Sequence changes on a three-helix minibinder for ribosomal protein bL17

The target is the large ribosomal subunit protein bL17 from an unclassified Chloroflexota bacterium, possibly one domain of it. The structures are computed, and each mutation's effect is inferred from how a structure prediction model scores the interface, not measured. Whether any of these designs really binds is unknown.

Target, bL17: MKHKIQRRRFDMPTSQRMAMLRNLTTDVLKYGYVKTTEARAKELRRLVDRMITLGKKDNYESKKKASGFIYDKNTVKKLFIEIAPKYSDRNGGYTRVIKLPNRKGDDSKMARIELV
Starting design, 82 residues: DELKEPKRRLVADLKEILAILERKGESASLEELRKGVAAADALLDVLEASDDDDDEEEVEEAYDAAIDVLFDVAAVWNSQNQ

Backbone model:
Amino acid sequence: MKHKIQRRRFDMPTSQRMAMLRNLTTDVLKYGYVKTTEARAKELRRLVDRMITLGKKDNYESKKKASGFIYDKNTVKKLFIEIAPKYSDRNGGYTRVIKLPNRKGDDSKMARIELV
Amino acid sequence: DELKEPKRRLVADLKEILAILERKGESASLEELRKGVAAADALLDVLEASDDDDDEEEVEEAYDAAIDVLFDVAAVWNSQNQ
Repeated sequence: MKHKIQRRRFDMPTSQRMAMLRNLTTDVLKYGYVKTTEARAKELRRLVDRMITLGKKDNYESKKKASGFIYDKNTVKKLFIEIAPKYSDRNGGYTRVIKLPNRKGDDSKMARIELV
Repeated sequence: DELKEPKRRLVADLKEILAILERKGESASLEELRKGVAAADALLDVLEASDDDDDEEEVEEAYDAAIDVLFDVAAVWNSQNQ
């Protein structure tokens, strides 16, 4: 089943590209990886790294920000309880991007981004 | 320059969201967000004027700052649109 978080009519109005990146960020945290285009994976790396850095901070403001960006409540809990603590001894570098064979059909450059 | 294009798009998105929030009349709570967007925009302009490829770390810091503002805006948006 697709990861589809509730989208209310009052969701933050972002570009379609940013909305996709928010969903992909959620998927990386939830499943540990996603397969996407190489360009999206490079941009997604910064978003995921910053979200994990946010998750290391155990305060109300950080949780409010994460909940505002990530729609899935279970993924927000996973971020603070499970994911961010694994990286307590490092600053940044929480993901890697692996180049994949080009996608058939349109020959897009593909990549896998995953948690280290 | 290719490292800067996604950052420019992010700043443009933030400006649009901020304009919508201002029309909703929450201007007092938005001043810090407005300053953050302006700072990210100004830093990006400085970095665009540079031809030095060794500025990659500064470009990434500018992107991180814009992402942090994005997280702040998302929190404000959700609390105002419940």

The starting design is a bundle of three helices, and it sits on a strongly basic part of the target. Helix 3 does most of the work. Its E60, D64 and D68 form salt bridges with the target's R45, R46 and R50, F71 lies among the target's R50, M51, L54, K65 and F69, and W77 covers D11, M12 and P13. Helix 1 adds lighter contacts: I17 and I20 rest near the target's P13, and D13 hydrogen-bonds to S15. In each problem below, the mutations are made on the incumbent, the best design so far, which at first is this one.

1. D1 is in the loop that begins the binder and has no steady contact with the target. What does D1→S do? Prediction: the design scores level with the incumbent, which stays. S1 touches nothing either. Small gains appear far away, where N78 meets the target's G68 and S79 hydrogen-bonds to K64, but they don't move the score.

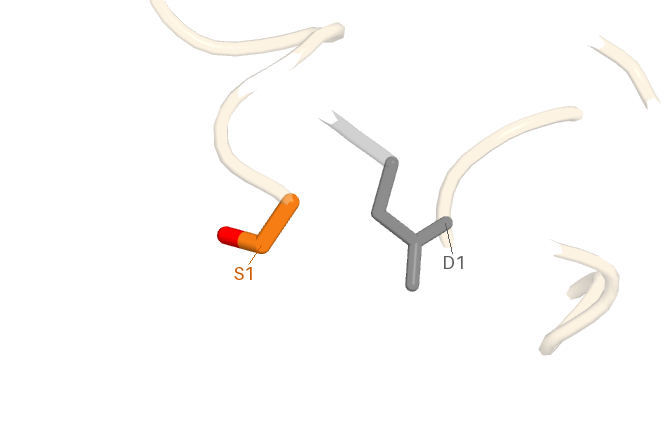
Close-up of D1→S, with the old side chain gray and the new one orange; no target residue is close enough to be drawn in blue. Throughout, dashed lines are the polar contacts of just the one model drawn; the text goes by what most predictions agree on, which may be fewer bonds.

2. A74, on helix 3, rests against the target's M12 and G68. How does the slightly larger side chain of A74→V fare? Prediction: no real difference in rank, so the incumbent stays. V74 keeps both contacts and adds F69. The extra methyl groups probably find room here without filling any important gap.

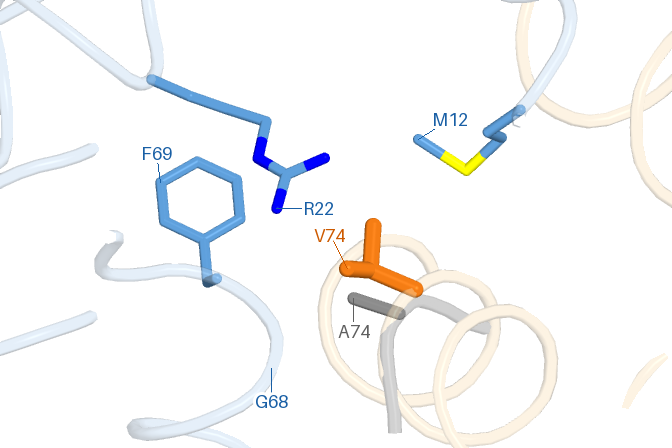
Close-up of A74→V with the target's M12, R22, G68 and F69.

3. The binder's R9, on helix 1, lies near the target's R17, like charge beside like charge. Does R9→H change the picture? Prediction: predicted affinity is about the same, and the incumbent is kept. H9 packs on R17 and hydrogen-bonds to it, partly through its own backbone. Easing a repulsion ought to help, so the gain is probably small at this edge of the interface.

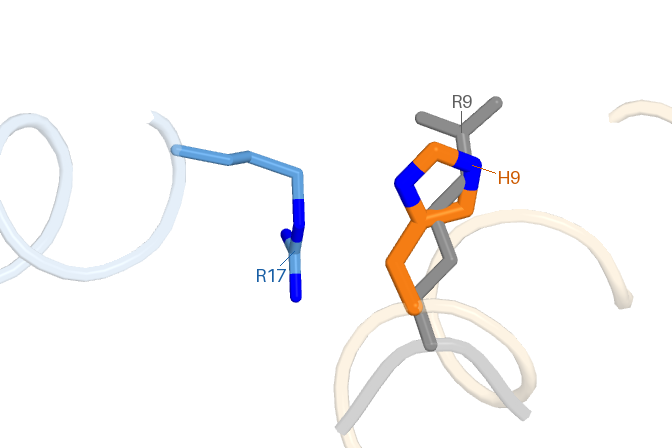
Close-up of R9→H with the target's R17.

4. Four mutations come together: I20→L + Y63→H + D68→Q + A74→L. Before them, I20 packs on the target's P13, Y63 on R46 and A74 on M12 and G68, while D68 forms a salt bridge with R50. Where does the design land? Prediction: it ranks lower than the incumbent, which stays. L20 hardly reaches P13, H63 still covers R46, Q68 has only weak contact with R50 and K65, and L74 leaves M12 for R22 and F69. Losing the charge at 68 is a likely contributor, but the four aren't separated.

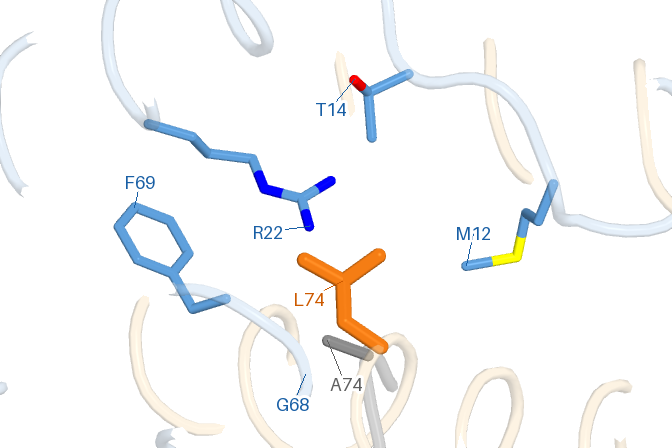
Close-up of A74→L with the target's M12, T14, R22, G68 and F69.

5. A12 is on helix 1, out of reach of the target. What follows from A12→K, which adds a positive charge? Prediction: the score is unchanged within the doubt of the comparison, and the incumbent stays. K12 makes no steady contact. A74 now meets the target's F69 and N78 meets G68, with no visible benefit.

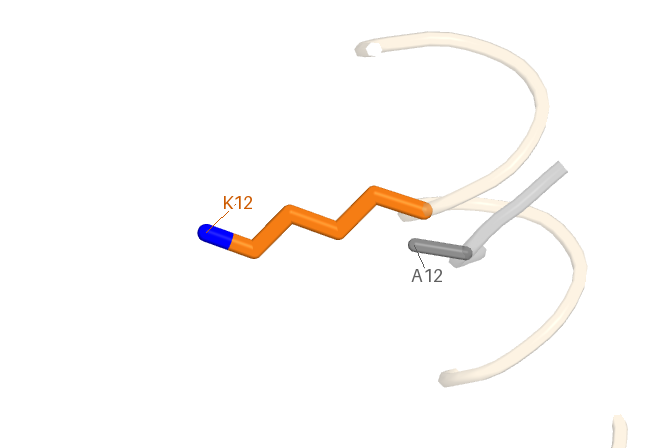
Close-up of A12→K; no target residue is close enough to be drawn.

6. D41, on helix 2, also has no steady contact with the target. What happens with D41→S? Prediction: the design scores above the incumbent and replaces it. S41 itself touches nothing. Elsewhere, D13 gains a salt bridge with the target's R17 and S79 a hydrogen bond to K64. These may be part of the gain, but the contacts don't show how position 41 would cause them.

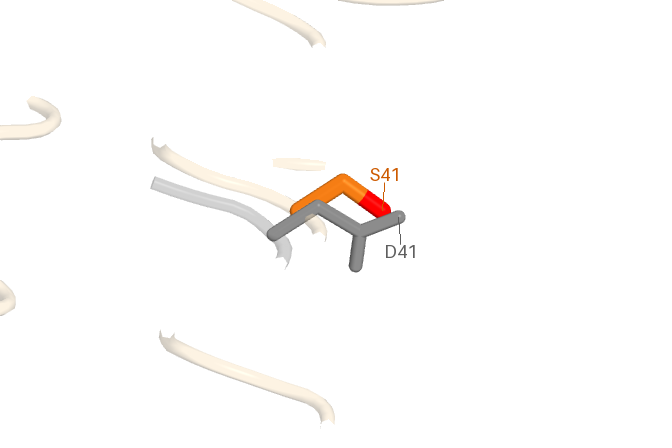
Close-up of D41→S; no target residue is close enough to be drawn.

7. D72, on helix 3, forms a salt bridge with the target's K65. What does D72→A, which gives that up, do to the design? Prediction: predicted affinity is higher, and this design becomes the incumbent. A72 has no steady contact, but the whole binder shifts. P6 and R9 on helix 1 lose their places at the target's E43 and R17, while L30, L33 and R34 on helix 2 now pack on P13. The new greasy contact probably outweighs the lost salt bridge.

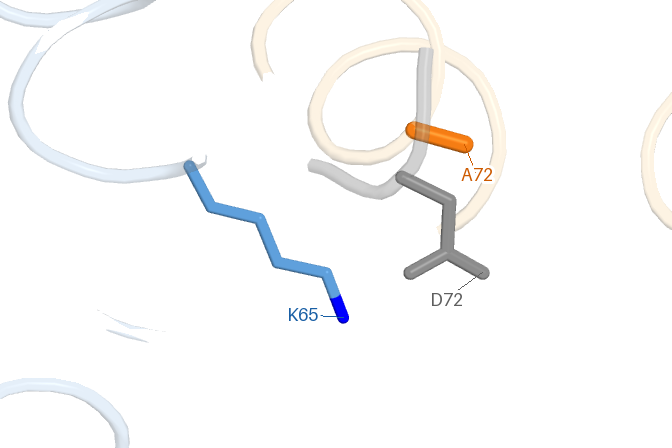
Close-up of D72→A with the target's K65.

8. In the shifted pose, D13 on helix 1 no longer holds a steady contact. Does the longer acid of D13→E find one? Prediction: it ranks alongside the incumbent, which is kept. E13 reaches nothing on the target. A new salt bridge between the binder's D52 and the target's K42 makes no clear difference.

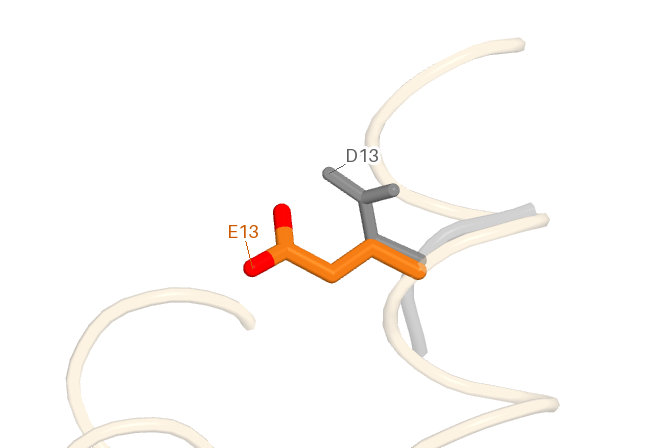
Close-up of D13→E; no target residue is close enough to be drawn.

9. The next design carries D1→S + E31→A + A65→V + S79→E. Only S79, near the end of helix 3, touches the target beforehand, through a hydrogen bond to K64. What is the combined effect? Prediction: the design ranks higher and becomes the incumbent. E79 forms a salt bridge with K64 and also hydrogen-bonds to and packs on the target's Y60, while V73 loses its contact with M12. An acid beside a lysine is a plausible source of the gain, though the other three mutations are not ruled out.

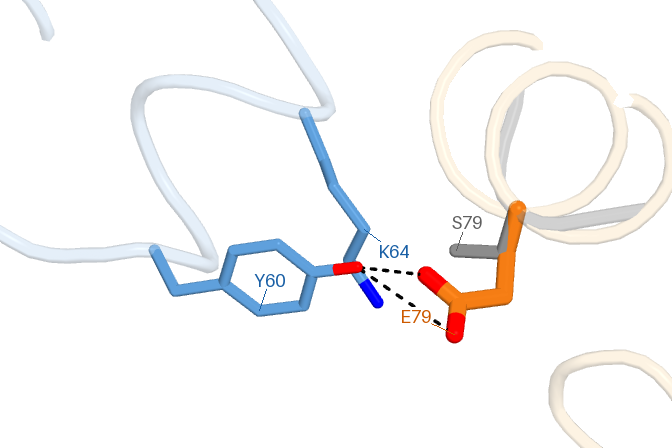
Close-up of S79→E with the target's Y60 and K64.

10. E26 is in the loop between helices 1 and 2, away from the target. What does E26→D, one carbon shorter with the same charge, do? Prediction: the design scores far below the incumbent, which stays. D26 touches nothing, but the binder shifts again: P6, R9 and D13 return to the target's E43, R17 and S15, and L30, L33 and R34 leave P13. The drop probably goes with losing that helix 2 contact; why so small a change moves the binder is not clear from the contacts.

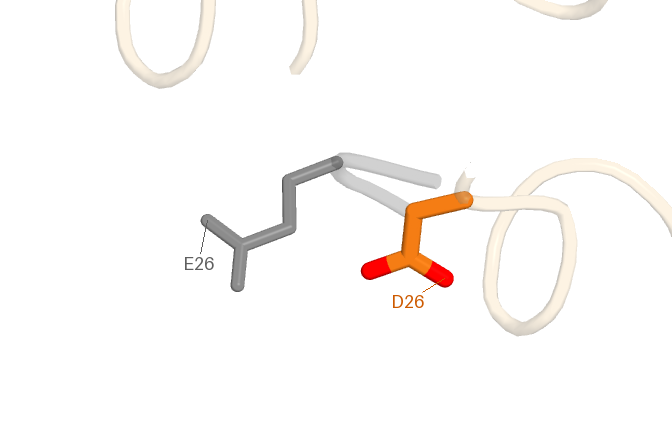
Close-up of E26→D, with the old binder laid onto the new pose; no target residue is close enough to be drawn.

11. Now L33→A + V37→A + L44→I + I67→K. On helix 2, L33 packs on the target's P13, V37 on P13, T14, S15 and M18, and L44 on R17; on helix 3, I67 packs on R46 and L47. Can the interface absorb all four? Prediction: predicted affinity is far lower, and the incumbent stays. The model no longer places the binder with confidence, so the new contacts can't be read. Two trimmed greasy side chains and a lysine brought next to R46 are likely causes, in unknown shares.

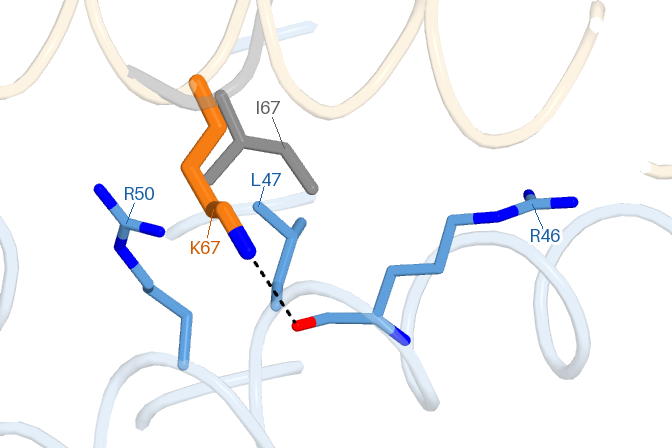
Close-up of I67→K with the target's R46, L47 and R50.

12. N78, on helix 3, hydrogen-bonds to the target's S67 and to the backbone of K64, and packs on G68. What does N78→T cost or gain? Prediction: the two designs are about even, and the incumbent stays. T78 hydrogen-bonds to the backbone of G68 instead. One polar contact seems to stand in for the others.

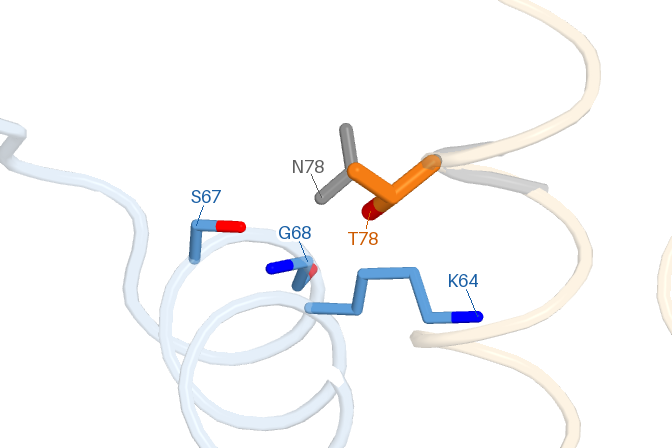
Close-up of N78→T with the target's K64, S67 and G68.

13. The same N78 can also be given a larger ring, N78→H. How does that compare? Prediction: again there is no clear change in score, and the incumbent is kept. H78 packs on K64, S67 and G68 without the hydrogen bonds. With threonine also level, this spot appears tolerant of polar side chains of different sizes.

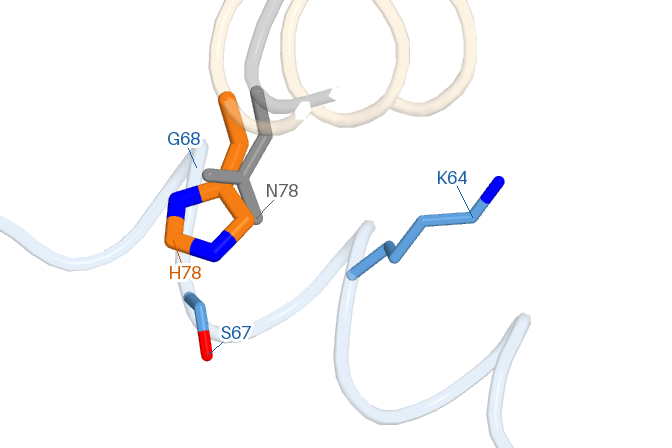
Close-up of N78→H with the target's K64, S67 and G68.

14. Consider E48→L + D64→N + F71→W + W77→V. E48 forms a salt bridge with the target's R17, and D64 one with R50; F71 is surrounded by L47, R50, M51, L54, K65 and F69; W77 packs on R8, R9 and M12. What becomes of the design? Prediction: it ranks far lower than the incumbent, which stays. No reliable placement remains, so no new contacts can be given. Removing two acids that face arginines, and shrinking a large aromatic, would each be expected to hurt, but the set doesn't say which matters most.

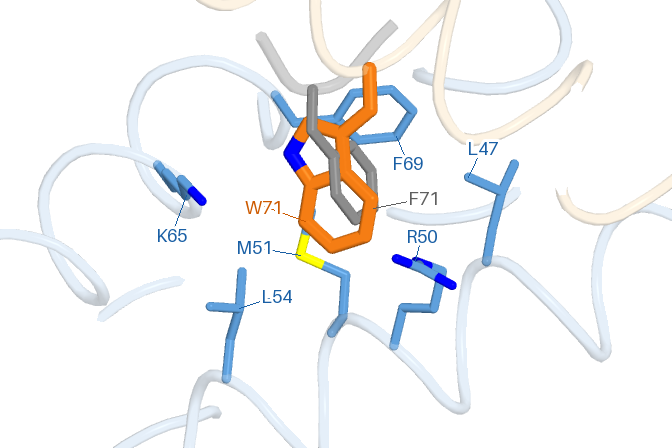
Close-up of F71→W with the target's L47, R50, M51, L54, K65 and F69.

15. Another set is L30→T + E60→Q + W77→F + E79→M. L30 packs on the target's P13, E60 forms a salt bridge with R46, W77 covers R8, R9 and M12, and E79 holds Y60 and K64. How does it do? Prediction: the score falls far below the incumbent's, and the incumbent stays. T30 hardly meets P13, Q60 keeps only a hydrogen bond to R46, F77 moves to D11 and M12, and M79 only packs on K64. Two salt bridges are gone, which probably matters on so basic a surface, but the shares are unknown.

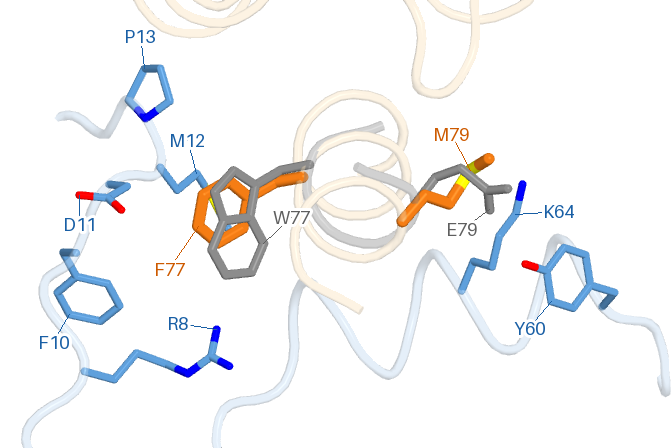
Close-up of W77→F and E79→M with the target's R8, F10, D11, M12, P13, Y60 and K64.

16. D68, on helix 3, forms a salt bridge with the target's R50. Does the longer acid of D68→E do anything different? Prediction: the rank is essentially unchanged, so the incumbent stays. E68 keeps R50 and adds a salt bridge with K65. Either acid seems to serve, and the second partner brings no clear gain.

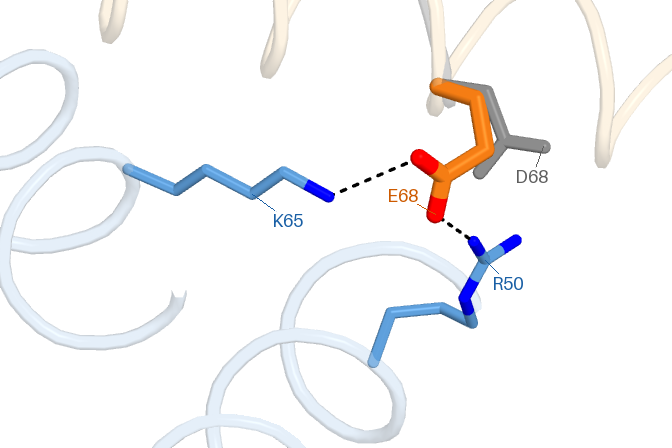
Close-up of D68→E with the target's R50 and K65.

17. Next comes E48→A + A74→V + W77→Y + E79→S. E48 pairs with the target's R17, A74 rests on G68 and F69, W77 on R8, R9 and M12, and E79 on Y60 and K64. What is the result? Prediction: predicted affinity is much lower, and the incumbent is kept. A48 has almost no contact, S79 keeps one hydrogen bond to K64, and V74 meets M12 and G68. Y77 gains hydrogen bonds to the backbone of F10 and M12, yet the design still drops. The loss of two acids is a reasonable suspect, not an isolated one.

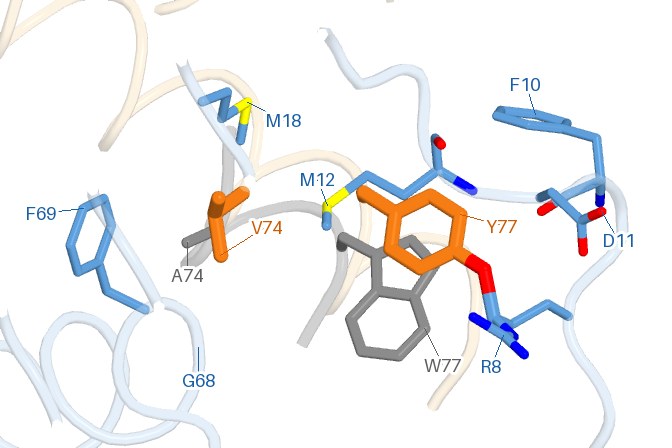
Close-up of W77→Y and A74→V with the target's R8, F10, D11, M12, M18, G68 and F69.

18. Finally for position 74, take A74→L by itself, starting from the alanine that rests on the target's G68 and F69. Is there room for leucine? Prediction: the design ranks far below the incumbent, which stays. L74 packs on M12, M18 and F69, but F71 loses L54 and K65, and D64 trades R50 for R46. The bulkier side chain probably disturbs its neighbors on helix 3.

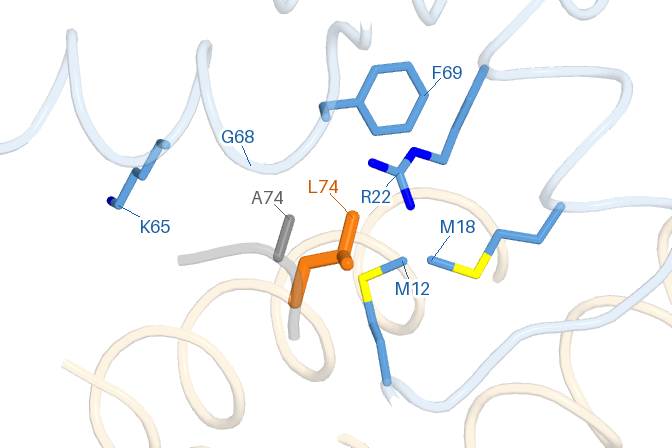
Close-up of A74→L with the target's M12, M18, R22, K65, G68 and F69.

The best design overall is the one from problem 9, carrying D41→S, D72→A, D1→S, E31→A, A65→V and S79→E. It scores far above the starting design, and its modelled interface is confident.

Best design: SELKEPKRRLVADLKEILAILERKGESASLAELRKGVAAASALLDVLEASDDDDDEEEVEEAYDVAIDVLFAVAAVWNEQNQ

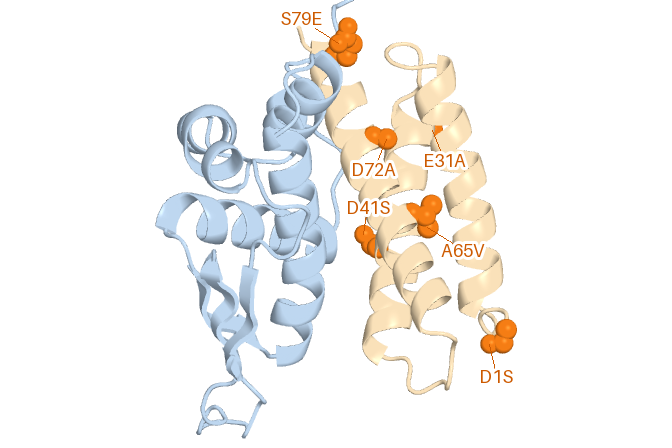
The whole final complex, with the target pale blue, the binder pale orange and the side chains that differ from the start shown as orange spheres.

What does this target want from a binder? The predictions favor acids facing its arginines and lysines: D45 and E48 at R17, E60 at R46, D64 and D68 at R50, and E79 at K64. At 68, aspartate and glutamate do equally well. Designs that lose acids at 48, 60, 64 or 79 fall far behind, though always with other mutations alongside. More acid is not always better, since D72→A gives up a salt bridge and still scores higher.

They also favor greasy side chains on helix 2, with L30, L33 and V37 against the loop around P13, and on helix 3, with I67 by R46 and L47 and F71 in its pocket of mixed neighbors. W77 is best left alone for now, as its replacements were only tried in groups. Position 74 should stay small: leucine alone is costly, while valine alone makes no difference in the earlier pose. Position 78 accepts asparagine, threonine or histidine. The things to avoid are a lysine at 67, which is suspect beside R46, and casual changes to the loop at E26, which touches nothing yet appears to affect how the whole binder sits.